Side-chain swaps in a minibinder against a carrier domain-containing protein

The target is a carrier domain-containing protein, possibly a single domain of it, with the sequence: MTTTTSTTVTLADLTRMLRESAGEEEGIDLDGDVLDTPFLELGYDSLALLQVIGEVQRTYGISVPDDAVVDAETPRALLELINSGQGNEA

The starting binder has the sequence: SIIMRAMVKWLKARAKLLEKFIKEVDDDELREELSELKSEIESLAREINKAKKAGNATEEELEDYIRQHRKLAKASNKIRRKAKKKLAQ

Predicted complex (target, then binder):
Amino acid sequence: MTTTTSTTVTLADLTRMLRESAGEEEGIDLDGDVLDTPFLELGYDSLALLQVIGEVQRTYGISVPDDAVVDAETPRALLELINSGQGNEA
Amino acid sequence: SIIMRAMVKWLKARAKLLEKFIKEVDDDELREELSELKSEIESLAREINKAKKAGNATEEELEDYIRQHRKLAKASNKIRRKAKKKLAQ
Repeated sequence: MTTTTSTTVTLADLTRMLRESAGEEEGIDLDGDVLDTPFLELGYDSLALLQVIGEVQRTYGISVPDDAVVDAETPRALLELINSGQGNEA
Repeated sequence: SIIMRAMVKWLKARAKLLEKFIKEVDDDELREELSELKSEIESLAREINKAKKAGNATEEELEDYIRQHRKLAKASNKIRRKAKKKLAQ
């Protein structure tokens, strides 16, 4: 079992990966208070979210259930999923 | 598949958003553009949901659905920005 230092994924980490993977809509400020803003209103479709989650899983070495990702409507919900998946390693 | 469920969920939510703008804008051409896009989104959602329930979509069919979904997502984001700009005036 490879042990890695756990790092909590922050909103800033998530917005950076969204910007890098799917781009940033003009008129949308990902650096603002977007934690409870639905991804739909941020201009991201569910395929963009699944793409970003793939990158998160690779970058942080975690596993997030795909059906939970689809149901995460806001950055807060997604971060809770991501961060609850860390530390399950034995 | 999870990808198909995700596309249907997004398409349905986007159609509701476009309906809101259709009711709010007072520009007939923009309203028509919104209505046409909403109809295309609803049609794709119905098609994907039917294929999802049938459970027999090939990988090539799935890739085509993804392509269509992304095309509509881009069009939806562009027209949503146009609609928001007009309403903000």

All structures and binding effects described here are computed predictions, and none comes from experiment.

Design 1. In the M7->I variant of the binder, predicted recognition of the target is about the same as in the starting sequence. The swap trades a flexible hydrophobic side chain in helix 1 for a branched one, but neither version docks reliably enough to compare contacts. The starting sequence remains the parent, meaning the best design so far, on which the next swaps are made.

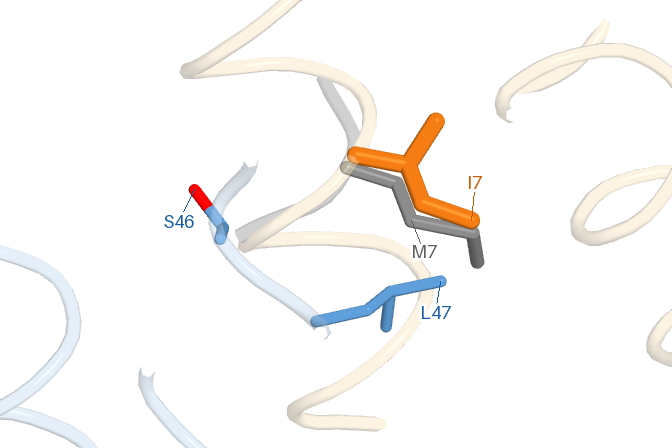
Binder swap M7->I is shown with target S46 and L47, with the old side chain in gray, the new one in orange and the target residues in blue. The close-ups each come from a single predicted structure, whose polar contacts are dashed; some don't hold up in repeat predictions, and the text doesn't count them.

Design 2. For the variant with A6->Q and H69->M, the predicted affinity declines. Helix 1 gains a longer polar side chain, while helix 3 loses a ring capable of hydrogen bonding. Neither parent nor variant has a dependable placement on the target, so contacts cannot explain the decline. Both swaps are dropped.

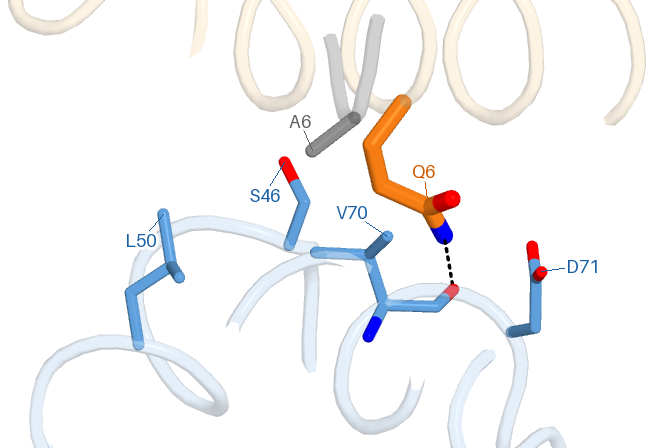
Binder swap A6->Q is shown with target S46, L50, V70 and D71.

Design 3. The computed affinity conferred by R80->A exceeds that of the parent. The binder now adopts a defined position, although A80, in helix 3, makes no consistent contact with the target. The gain probably comes from removing a long, positive side chain that hinders docking in this particular sequence. This design becomes the parent.

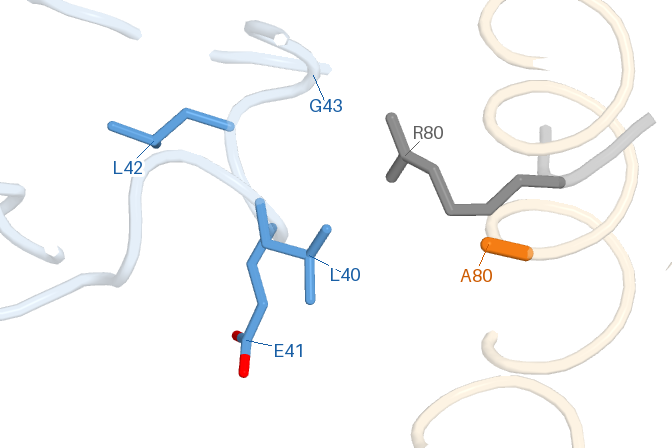
Binder swap R80->A is shown with target L40, E41, L42 and G43.

Design 4. With I3->T and W10->M, the binder is predicted to be far looser than the parent. In the parent's helix 1, I3 grazes target L47 and W10 rests against target L40 and D45, whereas the variant has no reliable placement. Loss of the broad indole surface is a plausible cause, though the two swaps are not separated. Neither is kept.

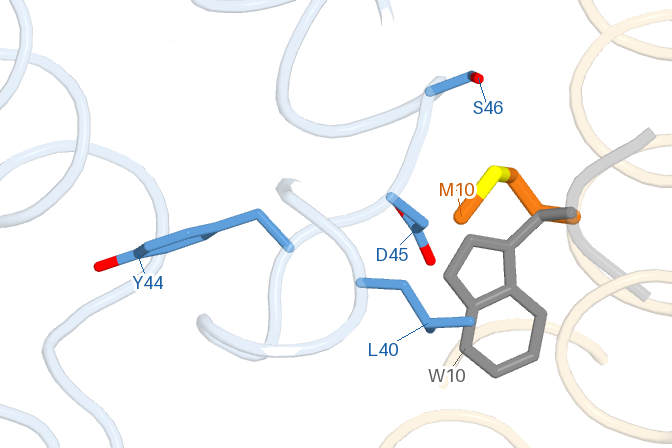
Binder swap W10->M is shown with target L40, Y44, D45 and S46.

Design 5. The variant with R14->V and K84->H, modelled in complex with the target, appears to be a weaker binder. The parent's R14, in helix 1, lies against target L40 and hydrogen bonds to its backbone, while K84, in helix 3, only brushes target E41. A valine side chain cannot supply that bond, which may help explain why docking becomes uncertain. The parent is retained.

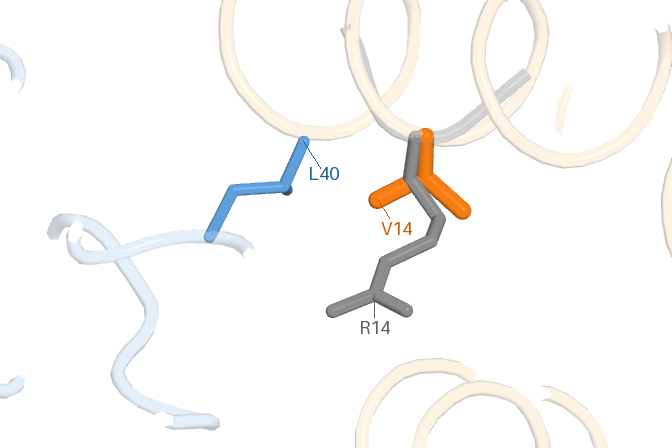
Binder swap R14->V is shown with target L40, with the variant laid onto the parent's pose.

Design 6. With I2->K and L17->F, the binder is expected to hold the target less avidly. Both sites are in helix 1, where the parent's I2 contacts target D66, D67 and V70, and L17 contacts target L40. Lysine might seem suited to the aspartates, yet the variant loses its defined position. Either swap could disturb the nonpolar fit, and both are discarded.

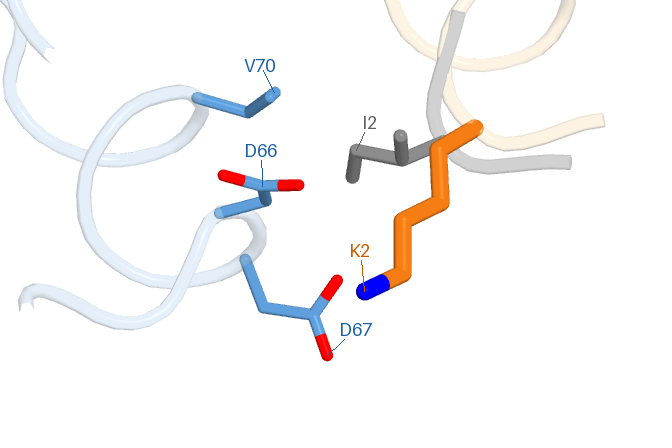
Binder swap I2->K is shown with target D66, D67 and V70.

Design 7. In the variant with R14->V and L17->V, predicted recognition of the target is poorer. Both original side chains lean on target L40, and no dependable complex emerges once they are shortened. Lost reach, the missing hydrogen bond to the L40 backbone and valine's low helix propensity may all contribute. The parent is unchanged.

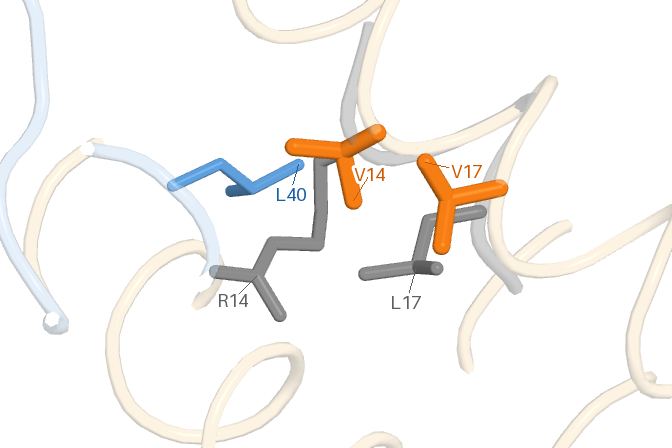
Binder swaps R14->V and L17->V are shown with target L40.

Design 8. For the variant with I2->L and A6->H, the predicted affinity improves greatly. Where I2 met target D66, D67 and V70, L2 meets target L50, D66 and V69, a more hydrophobic setting. H6 keeps alanine's backbone hydrogen bond to target S46, adds a side-chain bond to it, and lies against target S46 and L50 instead of V70.

Elsewhere, binder I3 gains contact with target S46 and L50, and binder W10 hydrogen bonds to the backbone of target Y44. Binder R5 loses its salt bridge to target D71, and binder H69 loses its hydrogen bond to target D45 and its contact with target L47. The swaps seem jointly to reseat helix 1, and both pass into the new parent.

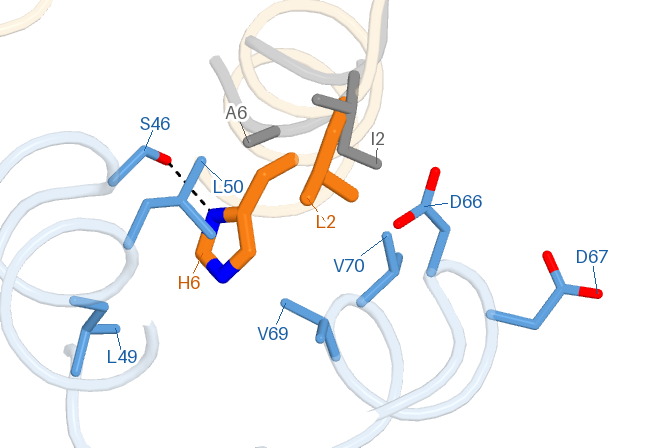
Binder swaps I2->L and A6->H are shown with target S46, L49, L50, D66, D67, V69 and V70.

Design 9. The computed affinity conferred by A13->R with A73->H falls far below that of the parent. A13, in helix 1, is in marginal contact with target L40, as is A73, in helix 3, with target D45. With both enlarged, the binder no longer docks reliably. At least one new side chain may lack room, but this pair cannot show which. The parent stands.

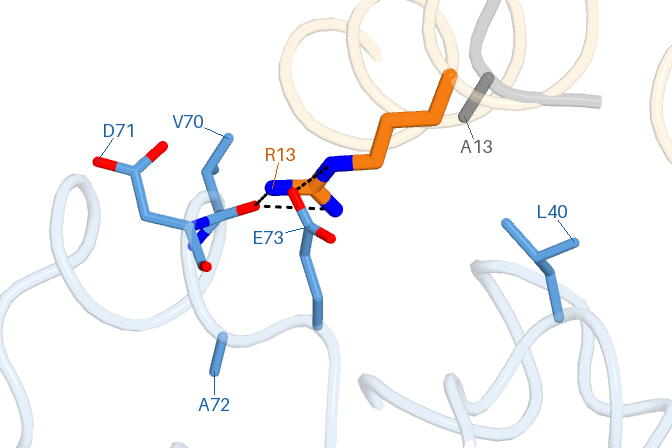
Binder swap A13->R is shown with target L40, V70, D71, A72 and E73.

Design 10. With M7->I and A13->R, the binder is predicted to be tighter than the parent. Whereas A13 only skimmed target L40, R13 lies against target L40 and E73, forms a salt bridge with E73 and hydrogen bonds to the backbone of target V70. Binder K9 gives up those same polar interactions, so arginine effectively takes over its role. I7 just reaches target S46 and lacks the backbone hydrogen bond that M7 made to it, while binder I3 and I66 gain contact with target L47. Arginine's ability to bridge a carboxylate and a carbonyl may help, but neither swap is isolated here. Both are carried forward.

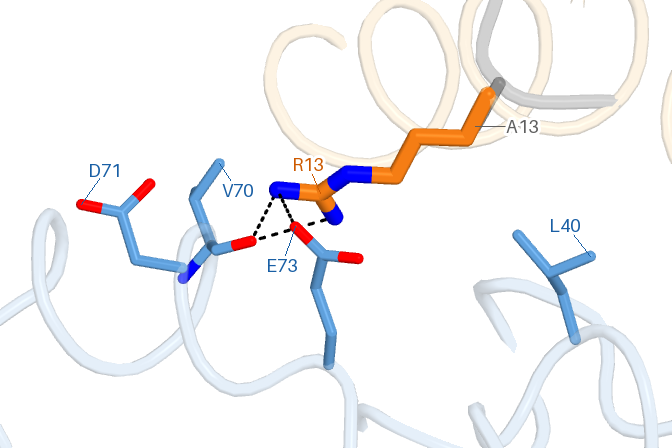
Binder swap A13->R is shown with target L40, V70, D71 and E73.

Design 11. The A80->R variant, modelled with the target, appears to be a much weaker binder. A80 has no persistent target contact, yet restoring arginine leaves the docking uncertain, in agreement with design 3. Binder R14 already engages target L40 nearby, so another arginine may bring crowding or charge repulsion. The parent keeps A80.

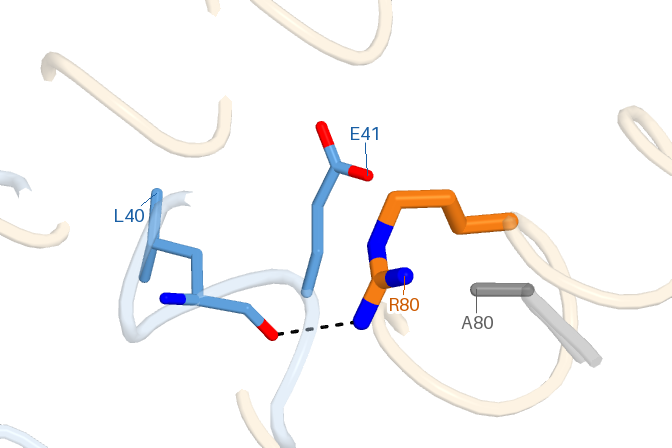
Binder swap A80->R is shown with target L40 and E41.

Design 12. With A73->H, the binder is expected to hold the target far less avidly. Alanine sits just within reach of target D45, and with histidine no well-defined complex is found, suggesting that the gap is too narrow for a ring. This swap could therefore account for the decline in design 9. It is not kept.

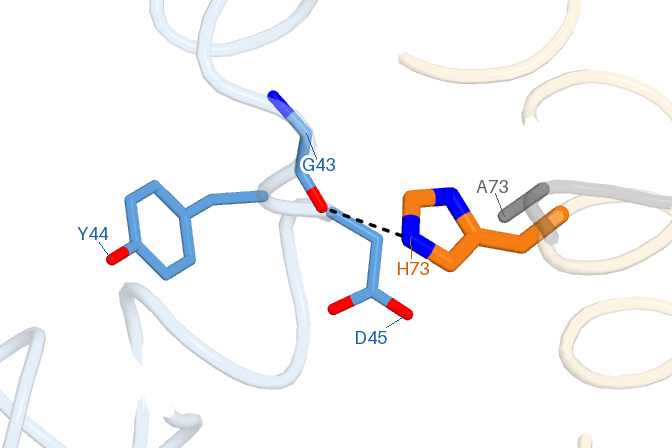
Binder swap A73->H is shown with target G43, Y44 and D45.

Design 13. In the variant with E63->Q and A73->H, predicted recognition of the target is much poorer. E63, in helix 3, has no lasting contact with the target, and neutralizing it does not offset the histidine introduced beside target D45. Placement is again unreliable, and the parent is retained.

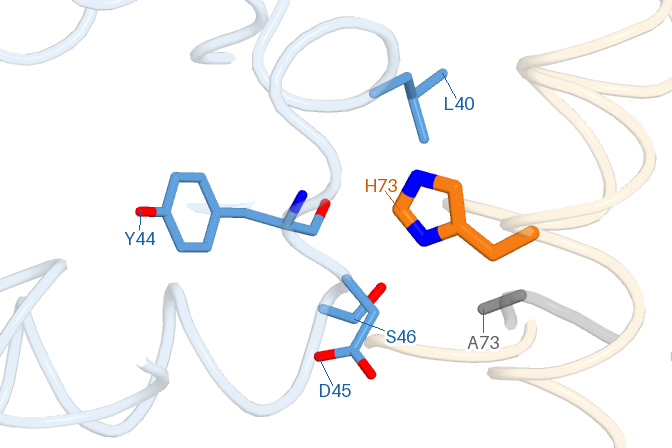
Binder swap A73->H is shown with target L40, Y44, D45 and S46.

Design 14. For the variant with I7->T and N77->D, the predicted affinity declines sharply. The parent's I7 lightly touches target S46, while N77, in helix 3, sits against target G43 and hydrogen bonds to its backbone. The variant finds no settled position. Aspartate lacks asparagine's hydrogen bond donor and brings negative charge to an acidic surface, while threonine may weaken helix 1. Both swaps are dropped.

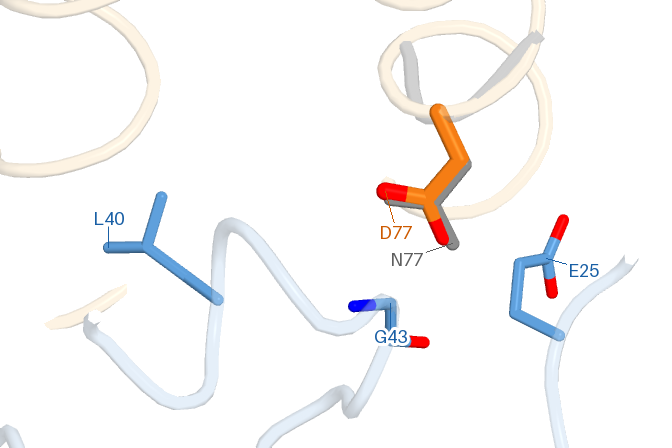
Binder swap N77->D is shown with target E25, L40 and G43, with the variant laid onto the parent's pose.

Design 15. The computed affinity conferred by I3->V with R14->V trails that of the parent by a wide margin. I3 nestles against target S46, L47 and L50, and R14 bonds to the backbone of target L40. The valines presumably shrink the hydrophobic contact and leave that backbone without its partner, though the variant's placement is too uncertain to confirm this. Neither swap is kept.

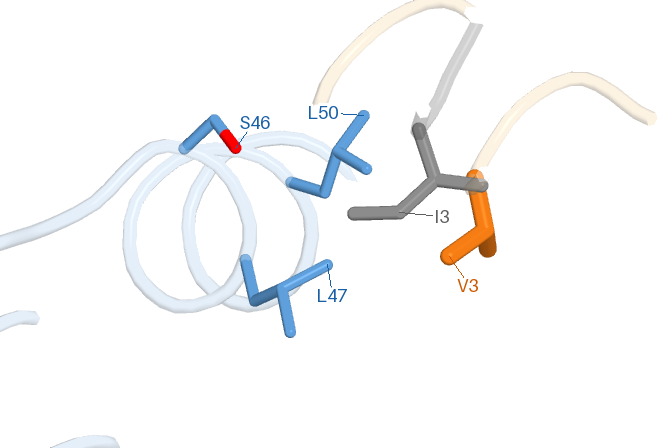
Binder swap I3->V is shown with target S46, L47 and L50.

Design 16. With I3->F and I66->E, the binder is predicted to be far looser than the parent. I3 from helix 1 and I66 from helix 3 converge on target L47, and replacing them leaves no dependable docking. Phenylalanine may overfill the site, and glutamate would put a charge against a nonpolar surface. The parent is unchanged.

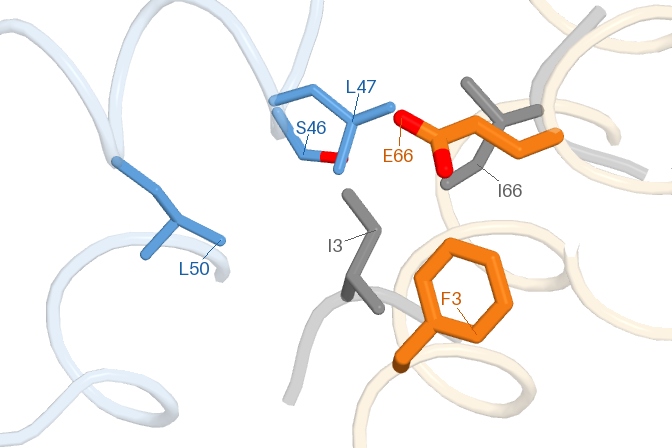
Binder swaps I3->F and I66->E are shown with target S46, L47 and L50.

Design 17. The variant with W10->M and R13->Q, modelled with the target, seems a much weaker binder. Methionine cannot reproduce the hydrogen bond from W10 to the backbone of target Y44, and it offers less surface to target L40 and D45. Neutral glutamine cannot maintain the salt bridge from R13 to target E73. Either loss could explain the poorly defined complex, and both swaps are discarded.

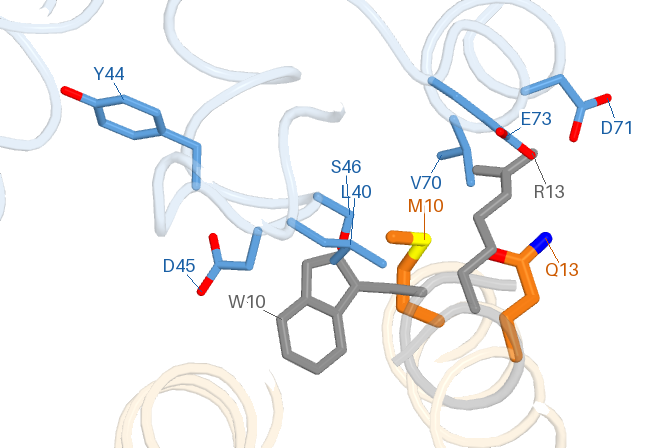
Binder swaps W10->M and R13->Q are shown with target L40, Y44, D45, S46, V70, D71 and E73.

Design 18. With H6->W and N77->S, the binder is expected to hold the target far less avidly. H6 hydrogen bonds to target S46 and fits against target L49 and L50, where tryptophan may be too large. Serine may be too short to reach the backbone of target G43 as N77 does. The variant cannot be placed with confidence, and the parent stands.

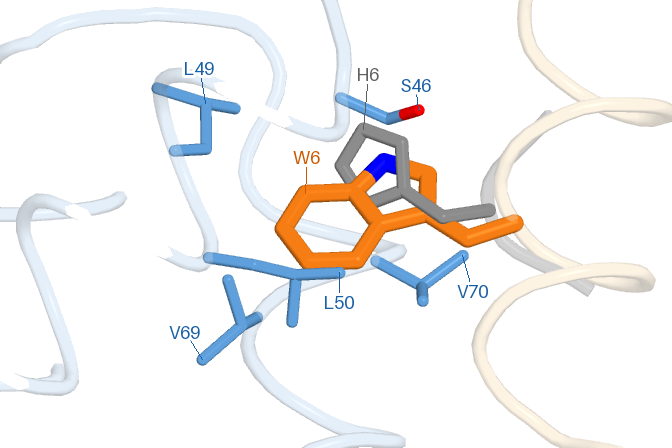
Binder swap H6->W is shown with target S46, L49, L50, V69 and V70.

Design 19. In the variant with R14->A and A80->R, predicted recognition of the target is better. A14 only grazes target L40, and the hydrogen bond that R14 made to the L40 backbone now comes from R80 in helix 3. Binder H6 also gains contact with target V69, while binder R13 loses contact with target L40. The contrast with design 11 suggests that arginines at positions 14 and 80 compete for the same site, so that R80 is accommodated once R14 is gone. The same reading fits the R14->V designs, which have arginine at neither position. Both swaps are kept.

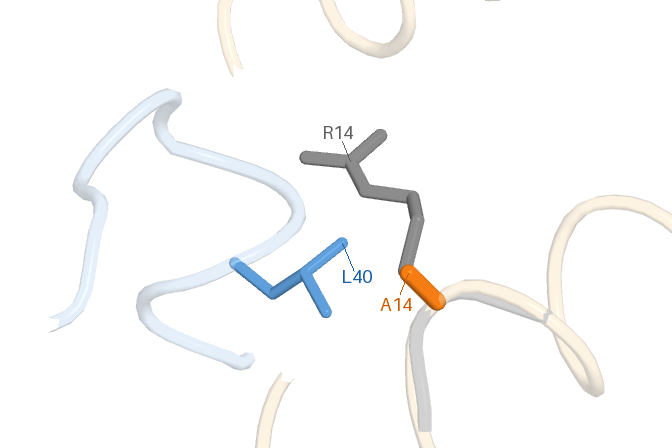
Binder swap R14->A is shown with target L40.

Design 19 is the best overall, with a confidently modelled interface and predicted binding far better than that of the starting sequence. It carries I2->L, A6->H, M7->I, A13->R and R14->A, and position 80 has returned to its original arginine.

Its sequence is: SLIMRHIVKWLKRAAKLLEKFIKEVDDDELREELSELKSEIESLAREINKAKKAGNATEEELEDYIRQHRKLAKASNKIRRKAKKKLAQ

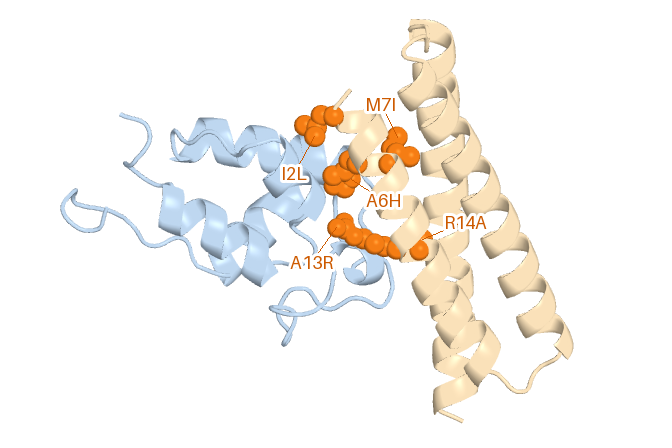
The final complex is shown with the target in pale blue, the binder in pale orange and the side chains that differ from the start as orange spheres.

Against this target, the predictions favor a binder that covers the hydrophobic patch of target L47, L49, L50 and V69 with side chains of moderate size. Binder L2, I3 and I66 supply aliphatic surface, and H6 combines close contact with hydrogen bonding to target S46, which binder H69 also engages. They also favor hydrogen bond donors facing the target's exposed backbone: tryptophan at binder position 10 for target Y44, asparagine at 77 for target G43, and arginine at either 14 or 80 for target L40.

Around this center, the favored design meets acidic residues with positive ones. Binder R13 pairs with target E73, and binder R5, K9, R70 and R81 pair with target D67, D71, D45 and E25, respectively. Those last four positions are never varied, and most other preferences rest on paired swaps, so they remain inferences.

The predictions most clearly disfavor histidine in place of the small alanine at binder position 73, and arginines at 14 and 80 together. More tentatively, they argue against resizing I3, enlarging H6, trading W10 for methionine, or placing acidic side chains at binder positions 66 and 77.